The target is Darcynin 1, from Actinomycetes.

Target sequence: MSEIQPQPRFTIFVHLTALPAWLALGRPERQQIIAEHVEPLLERHSAVQVRWFDAEAWAAAPSDVLMATTDDPTAWSDLFEGLRDSPLWSVPYFRVDMVLPTVEDGFADYERRTGQRD

Starting minibinder sequence: MSEEDFQGIVQLFNRALRFLRDNYRRAAARGAPEAPEERALFEGMLASYRRFLAARLGEEEAERRLRQFL

Computed backbone of the complex, before any changes:
Amino acid sequence: MSEIQPQPRFTIFVHLTALPAWLALGRPERQQIIAEHVEPLLERHSAVQVRWFDAEAWAAAPSDVLMATTDDPTAWSDLFEGLRDSPLWSVPYFRVDMVLPTVEDGFADYERRTGQRD
Amino acid sequence: MSEEDFQGIVQLFNRALRFLRDNYRRAAARGAPEAPEERALFEGMLASYRRFLAARLGEEEAERRLRQFL
């Protein structure tokens, strides 16, 4: 059962700052851009699961955070190269402020793999 | 960190660094001044990656692996 949908090993956090062209758009226009240009890329790169978080309510944080989970570093880079060529970066609507590759809690995972203590 | 996890993180750092470098290089190719924040992000991430590699592999091996970005 676990091999059908293993938990992805890596999480890559990407921080974005919305730029004036994005801030000038209304919510329906923003939603249309996501649906036309982002969602198809995510579907083509289904080895990477992406969650998009709106952080605009905070005074000093980035405007948005993408949380990408995957087992496949190549899939991540292919997805983000596609996004770079999309209107998100070509207009541009956003600037990248941080890319942070991570691995989930290695200590707990190590104990699980070795089958030792609970 | 397992060897598999280490190799995956190394691949992610390499790919992320190439992505960030290509971002600011593409801006320059479009005739804009280099984006200073994107360049600073690349250089900061490179420094972090150097520290990560050196802590695990030693400074000489870290330098060898980072040559692809110089």

All structures here are computed rather than measured, as is every verdict on whether a change strengthens, weakens or preserves binding.

Does changing the binder by G8L and L12V compromise recognition of the target?

Prediction: Yes, severely, and the starting design remains the running best. In the binder's first helix, L12 nestles among target F10, I12, P73, W76 and P101, while G8 just grazes target F10 and P73. The variant has no reliable bound structure. Valine may underfill the hydrophobic patch, or the new leucine may crowd its edge.

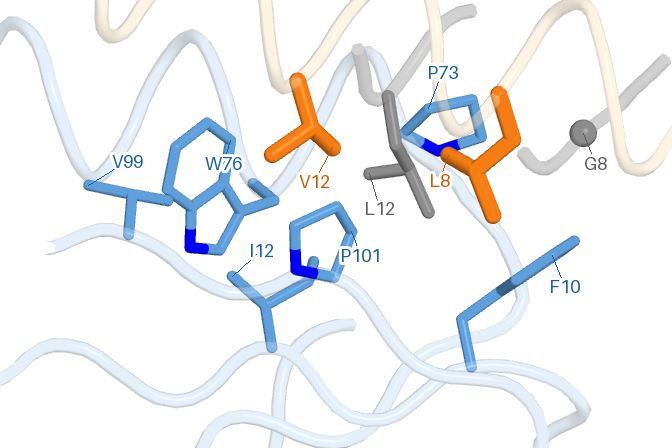
G8L and L12V, with old side chains in gray, new ones in orange and target residues, including F10, P73 and W76, in blue. Throughout, dashed lines are the polar contacts of just the one model drawn; the discussion ignores those that don't recur across predictions.

What happens to binding when the binder carries N23R and R26K?

Prediction: Binding probably deteriorates sharply. Binder N23 hydrogen-bonds to target R84, and binder R26 lies against that arginine while forming a salt bridge with target D85. The variant cannot be placed with confidence. An extra positive charge near R84 could be to blame, as could lysine's shorter reach.

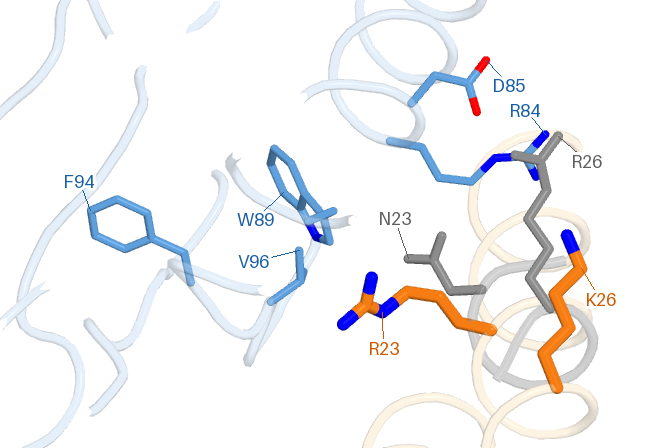
N23R and R26K beside target R84, D85 and W89.

Does A16L reduce binding to the target?

Prediction: Yes, it greatly reduces modelled binding. The binder's small A16 sits against target W76 and V99, and with leucine no convincing complex forms. The helix probably lies too close to the target here to admit a larger side chain.

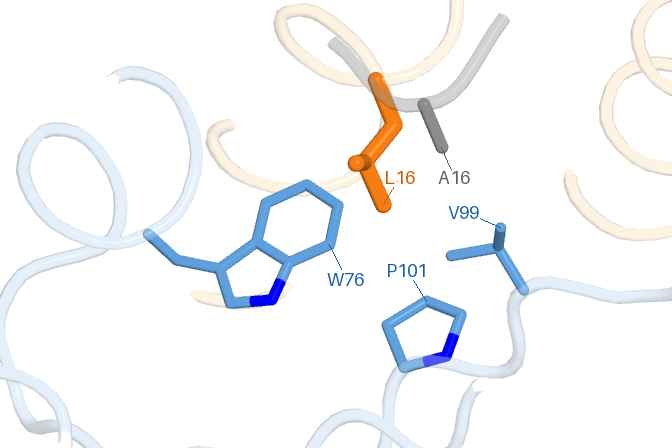
A16L with target W76, V99 and P101.

Does the variant with I9F and L41F enhance binding?

Prediction: No, computed binding falls. Binder F9 touches the same target residues as I9: F10, P101, T102 and V103. On the binder's second helix, however, L41 spans target V96, D97 and M98, whereas F41 reaches only M98. The binder shifts, and its R15 leaves target P73 and T74 for a salt bridge with E81. Either ring might be too bulky for the original fit.

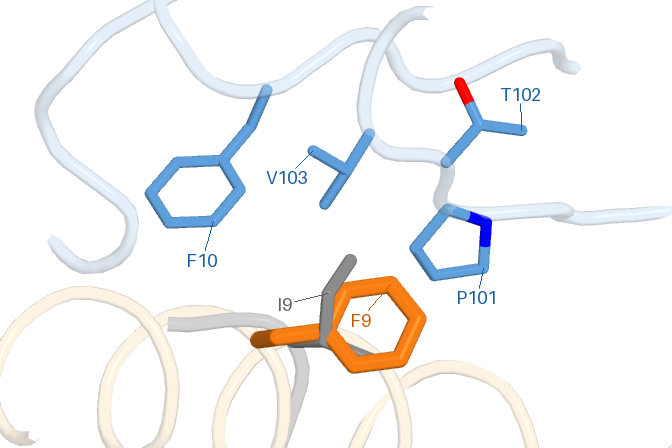
I9F with target F10, P101, T102 and V103.

What would you expect if E4Y and L20A were applied to the binder?

Prediction: Expect weaker binding. Binder E4 only brushes target F10, while Y4 rests on target R9 and F10 and hydrogen-bonds to the D71 backbone. But trimming binder L20 to alanine removes its contact with target V99. That lost hydrophobic packing may outweigh the gains at the rim.

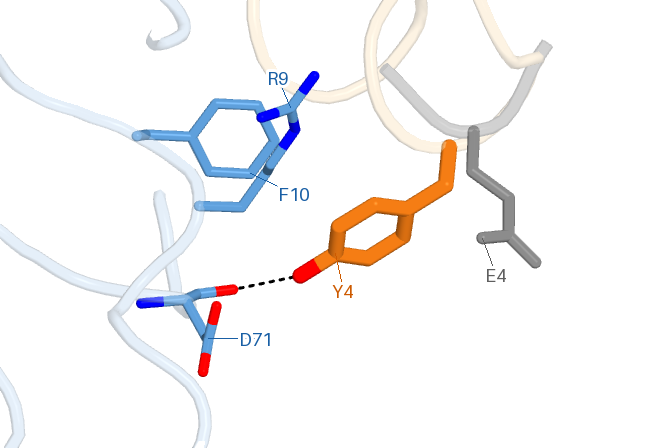
E4Y with target R9, F10 and D71.

Imagine a binder that differs from the running best only by L12Q and R26Q. How would its affinity compare?

Prediction: Its expected affinity is much lower, and no dependable binding arrangement emerges. Glutamine would put a polar group in the hydrophobic patch that binder L12 fills, around target F10, I12 and W76. R26Q also removes the charge that pairs with target D85, so either change could be responsible.

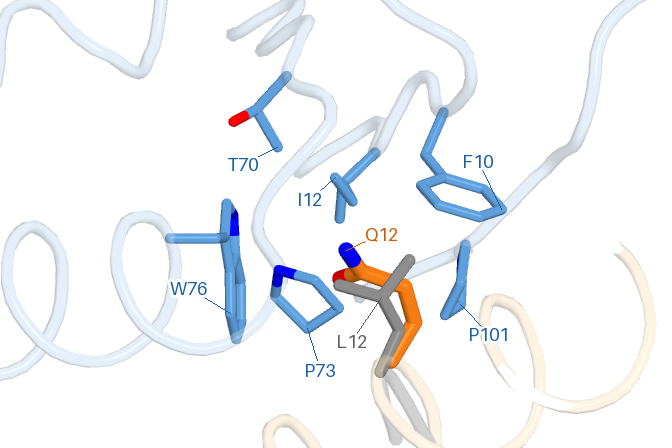
L12Q, overlaid on the earlier design's pose, with target F10, I12, W76 and P101.

Do Q11H and D22Y compromise recognition of the target?

Prediction: Yes, modelled recognition is badly compromised. Binder Q11 leans on target P73, and binder D22 makes only glancing contact with target R84. The variant's position on the target is uncertain, and these modest contacts do not explain so large a drop.

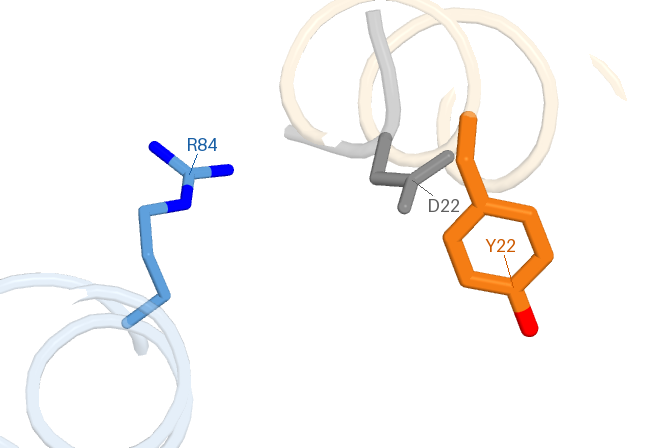
D22Y beside target R84.

What happens to binding when the binder carries A16W and F19W?

Prediction: Binding probably gets far worse, with no trustworthy complex to inspect. Binder F19 normally lies against target F80 and R84, and A16 against target W76 and V99. Tryptophan at position 16 plausibly overfills a spot where leucine already fares poorly, though the larger ring at 19 may contribute.

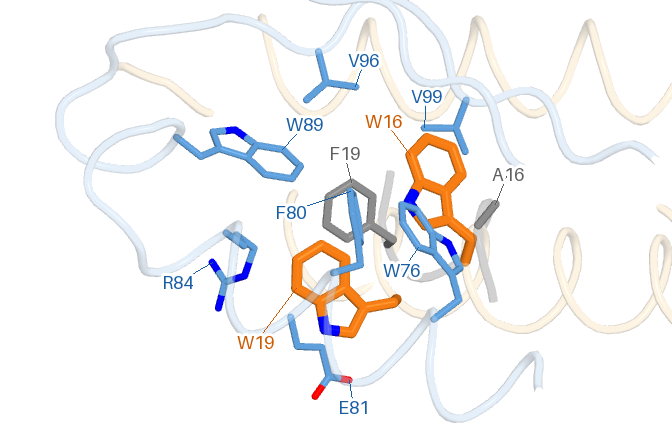
A16W and F19W with target W76, F80, R84 and V99.

Do S2W and M45I reduce binding to the target?

Prediction: Yes, computed binding drops steeply. S2, in a loop at the binder's start, hardly reaches target R113, while binder M45 contacts target P101. The variant finds no clear placement. Shorter, branched isoleucine may lack methionine's reach, but its effect cannot be separated from the tryptophan's.

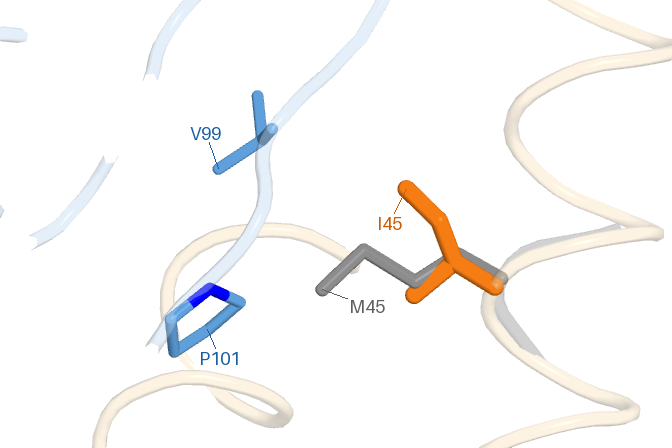
M45I, overlaid on the earlier design's pose, with target V99 and P101.

Does the variant with D5A and G8P enhance binding?

Prediction: No, predicted binding is far weaker, and the bound structure is unresolved. Alanine cannot keep the salt bridge between binder D5 and target R9. Proline, lacking a backbone NH, may also distort the first helix where it passes target F10 and P73.

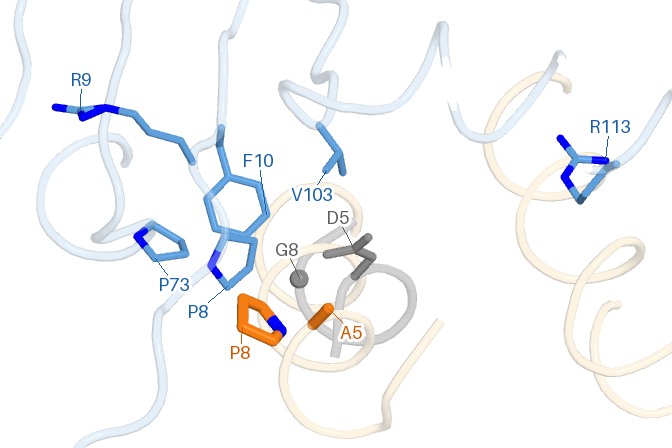
D5A and G8P with target R9, F10 and P73.

What would you expect from F19M alone?

Prediction: Expect much weaker binding. Binder F19 presses against target F80 and R84, with a backbone hydrogen bond to the latter, whereas the methionine variant has no credible fit. Since methionine is also hydrophobic, this site seems to want the broad, flat face of a phenyl ring.

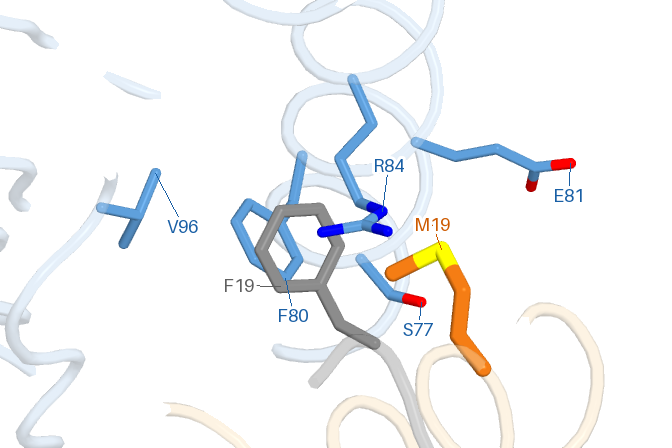
F19M with target F80, R84 and V96.

Imagine the running best with only Q11A and R15V changed. How would its affinity compare?

Prediction: Modelled affinity is lower. Binder A11 still touches target P73, as Q11 does. Binder V15 contacts target S77 and F80 but cannot make arginine's hydrogen bonds to T74 and S77. Farther along, binder A16 loses target W76, and binder R26 loses its salt bridge to target D85, suggesting a helix that sits less snugly.

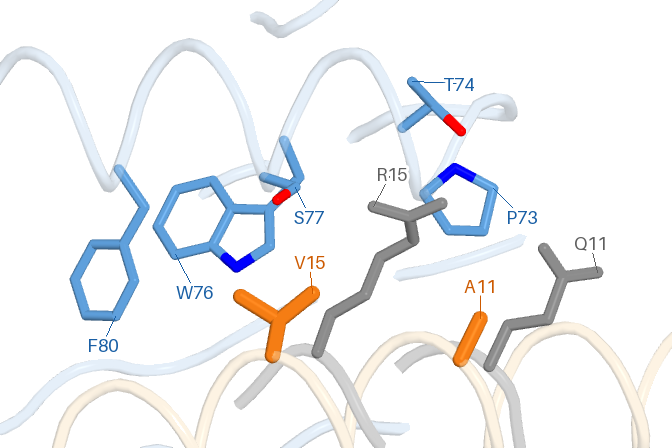
Q11A and R15V with target P73, T74, S77 and F80.

Does L41H compromise recognition of the target?

Prediction: No, predicted recognition improves, and L41H is carried into the new running best. Leucine lies across target V96, D97 and M98, while histidine settles on D97 and hydrogen-bonds to its backbone. Binder E38 also gains contact with target R95, although binder F19 loses its backbone hydrogen bond to target R84. The target strand's exposed backbone appears to reward a polar partner, which neither leucine nor phenylalanine provides.

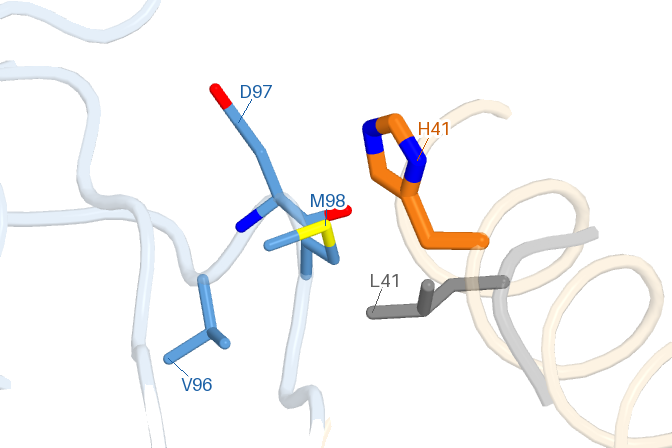
L41H with target V96, D97 and M98.

What happens to binding when this running best also carries N23Q and M45Q?

Prediction: Binding probably improves, and both changes are kept. With H41 in place, binder N23 only skims the target. Glutamine, one carbon longer, hydrogen-bonds to target W89 and the V96 backbone and rests against R95 and V96. Binder position 45 trades methionine's packing on target V99 for a hydrogen bond to that residue's backbone and contact with M98. Meanwhile, binder F19 gains target W89, and binder R15 swaps target P73 and T74 for a salt bridge with E81. Satisfying more of the strand's backbone is a likely benefit, though this step isolates neither change.

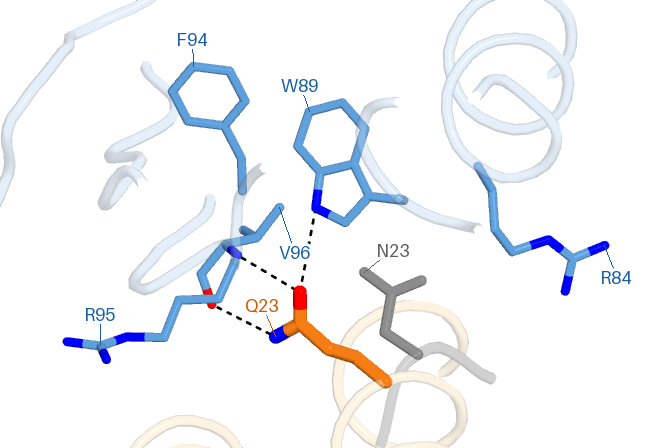
N23Q with target W89, R95 and V96.

Do F19I and Q23W reduce binding to the target?

Prediction: Yes, modelled binding falls a long way. Binder F19 now touches target F80, R84, W89 and V96, of which isoleucine keeps only F80. Binder W23 lies against target W89, P92 and R95 but gives up glutamine's hydrogen bonds. Both losses plausibly matter, and a new salt bridge from binder E38 to target R95 does not rescue the variant.

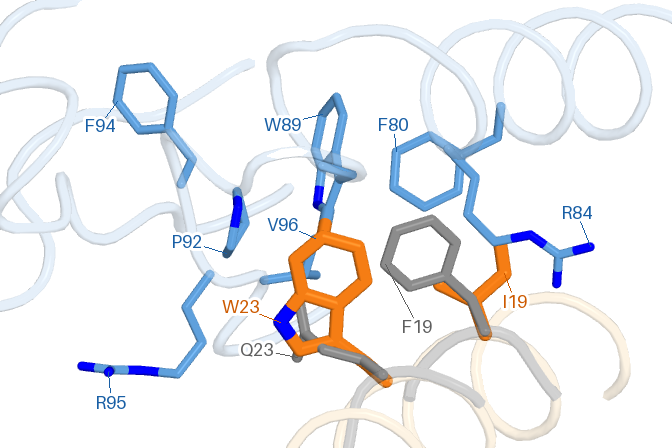
F19I and Q23W with target F80, W89, P92 and V96.

Does the variant with Q11I and S48L enhance binding?

Prediction: Yes, it enhances computed binding and becomes the running best. Binder I11 keeps glutamine's contact with target P73 but drops a hydrogen bond to T74. Binder L48 just grazes target V99 and L100, where serine makes no lasting contact. Elsewhere, binder R15 and H41 regain hydrogen bonds to target S77 and the D97 backbone, and binder Q45 settles against target V99. The nonpolar pair may help seat the helices, but neither change can be credited alone.

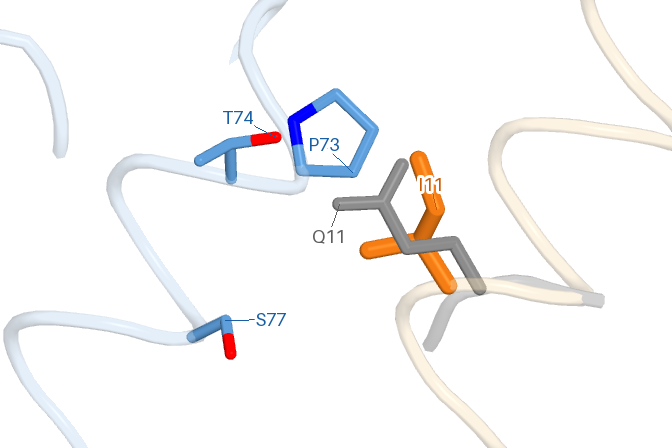
Q11I with target P73, T74 and S77.

What would you expect if I9M were applied to the binder?

Prediction: Expect roughly unchanged binding, so the running best keeps I9. Both side chains cover target F10, P101, T102 and V103. This patch seems equally content with a branched or a flexible hydrophobic residue of similar size.

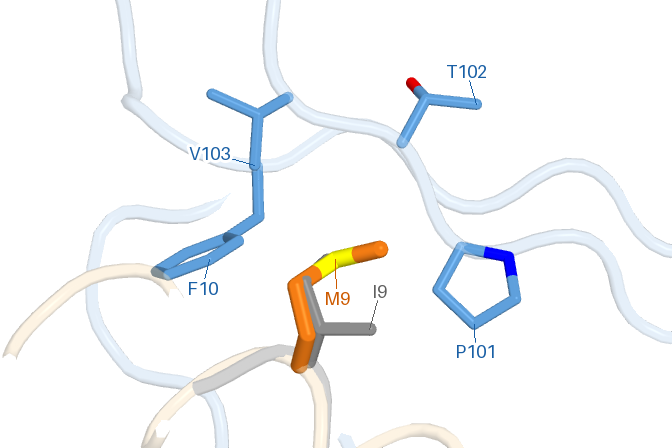
I9M with target F10, P101, T102 and V103.

Imagine a binder that differs from the running best only by L17A. How would its affinity compare?

Prediction: Computed affinity is comparable, and the change is not adopted. Neither leucine nor alanine here makes sustained contact with the target, which probably explains the tolerance. Binder R15 loses its hydrogen bond to target S77, and binder D22 its packing against target R84, at no evident cost.

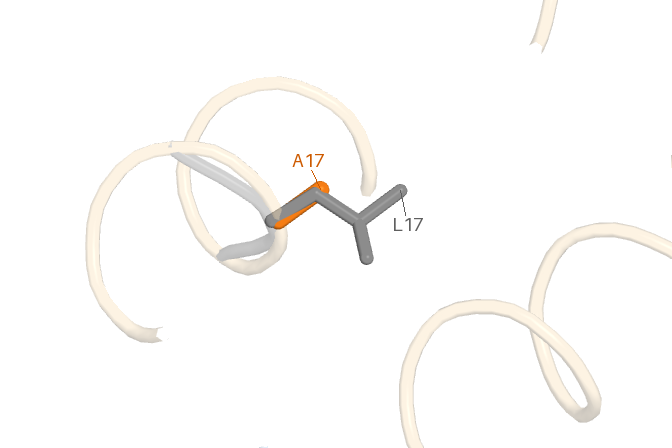
L17A, with no target residue near enough to draw.

Do L20E and Q45N compromise recognition of the target?

Prediction: Yes, predicted recognition suffers greatly, and the running best stands. Binder E20 replaces leucine's packing against target V96 with a hydrogen bond to the V99 backbone. Binder N45 keeps glutamine's bond to that backbone but no longer packs against V99. Partly burying a charge at position 20 is probably costly, and the shorter residue at 45 may add to the damage.

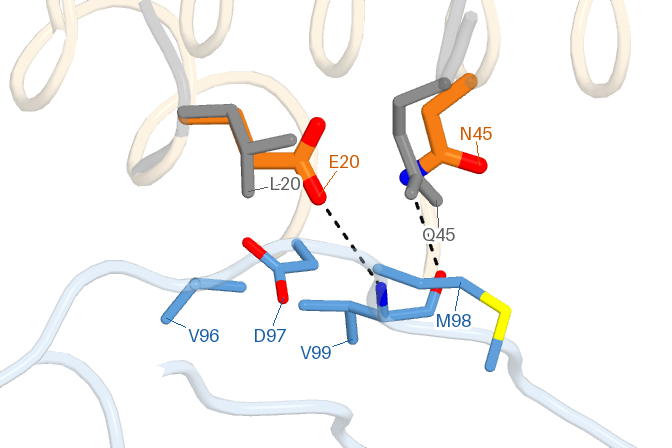
L20E and Q45N with target V96, D97, M98 and V99.

The best design overall comes from step 16. It carries Q11I, N23Q, L41H, M45Q and S48L, has a confidently modelled interface, and is predicted to bind far better than the start.

Final sequence: MSEEDFQGIVILFNRALRFLRDQYRRAAARGAPEAPEERAHFEGQLALYRRFLAARLGEEEAERRLRQFL

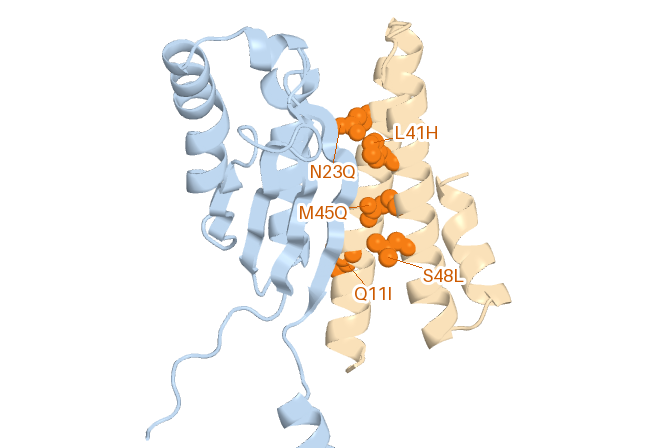
The final complex, with the target in pale blue, the binder in pale orange and side chains that differ from the start as orange spheres.

So what does this target want? The predictions favor a hydrophobic stripe along the binder's first helix, with each residue sized to its site. That means isoleucine or methionine at 9 against target F10 and V103, leucine at 12 among target F10, I12 and W76, and a small alanine at 16 against target V99. Phenylalanine at 19 covers target F80 and W89, and leucine at 20 meets target V96. Single changes make the clearest case for binder A16 and F19.

Beside that stripe, the predictions favor polar side chains that reach the backbone of the target's strand: binder Q23 to target V96, binder H41 to target D97, and binder Q45 to target V99. Only H41 has its benefit shown in isolation. The best design also pairs binder D5, R15, D22, R26 and E37 with the opposite charges of target R9, E81, R84, D85 and R95, respectively, and does better with nonpolar I11 and L48 together.

The predictions argue against bulk at binder position 16 and against replacing the phenyl ring at 19. With less certainty, since these changes come in pairs, they also disfavor smaller or polar residues at 12 and 20, arginine or tryptophan at 23, and leucine or proline at 8. New hydrogen bonds look most useful along the target's strand, provided the hydrophobic stripe stays intact.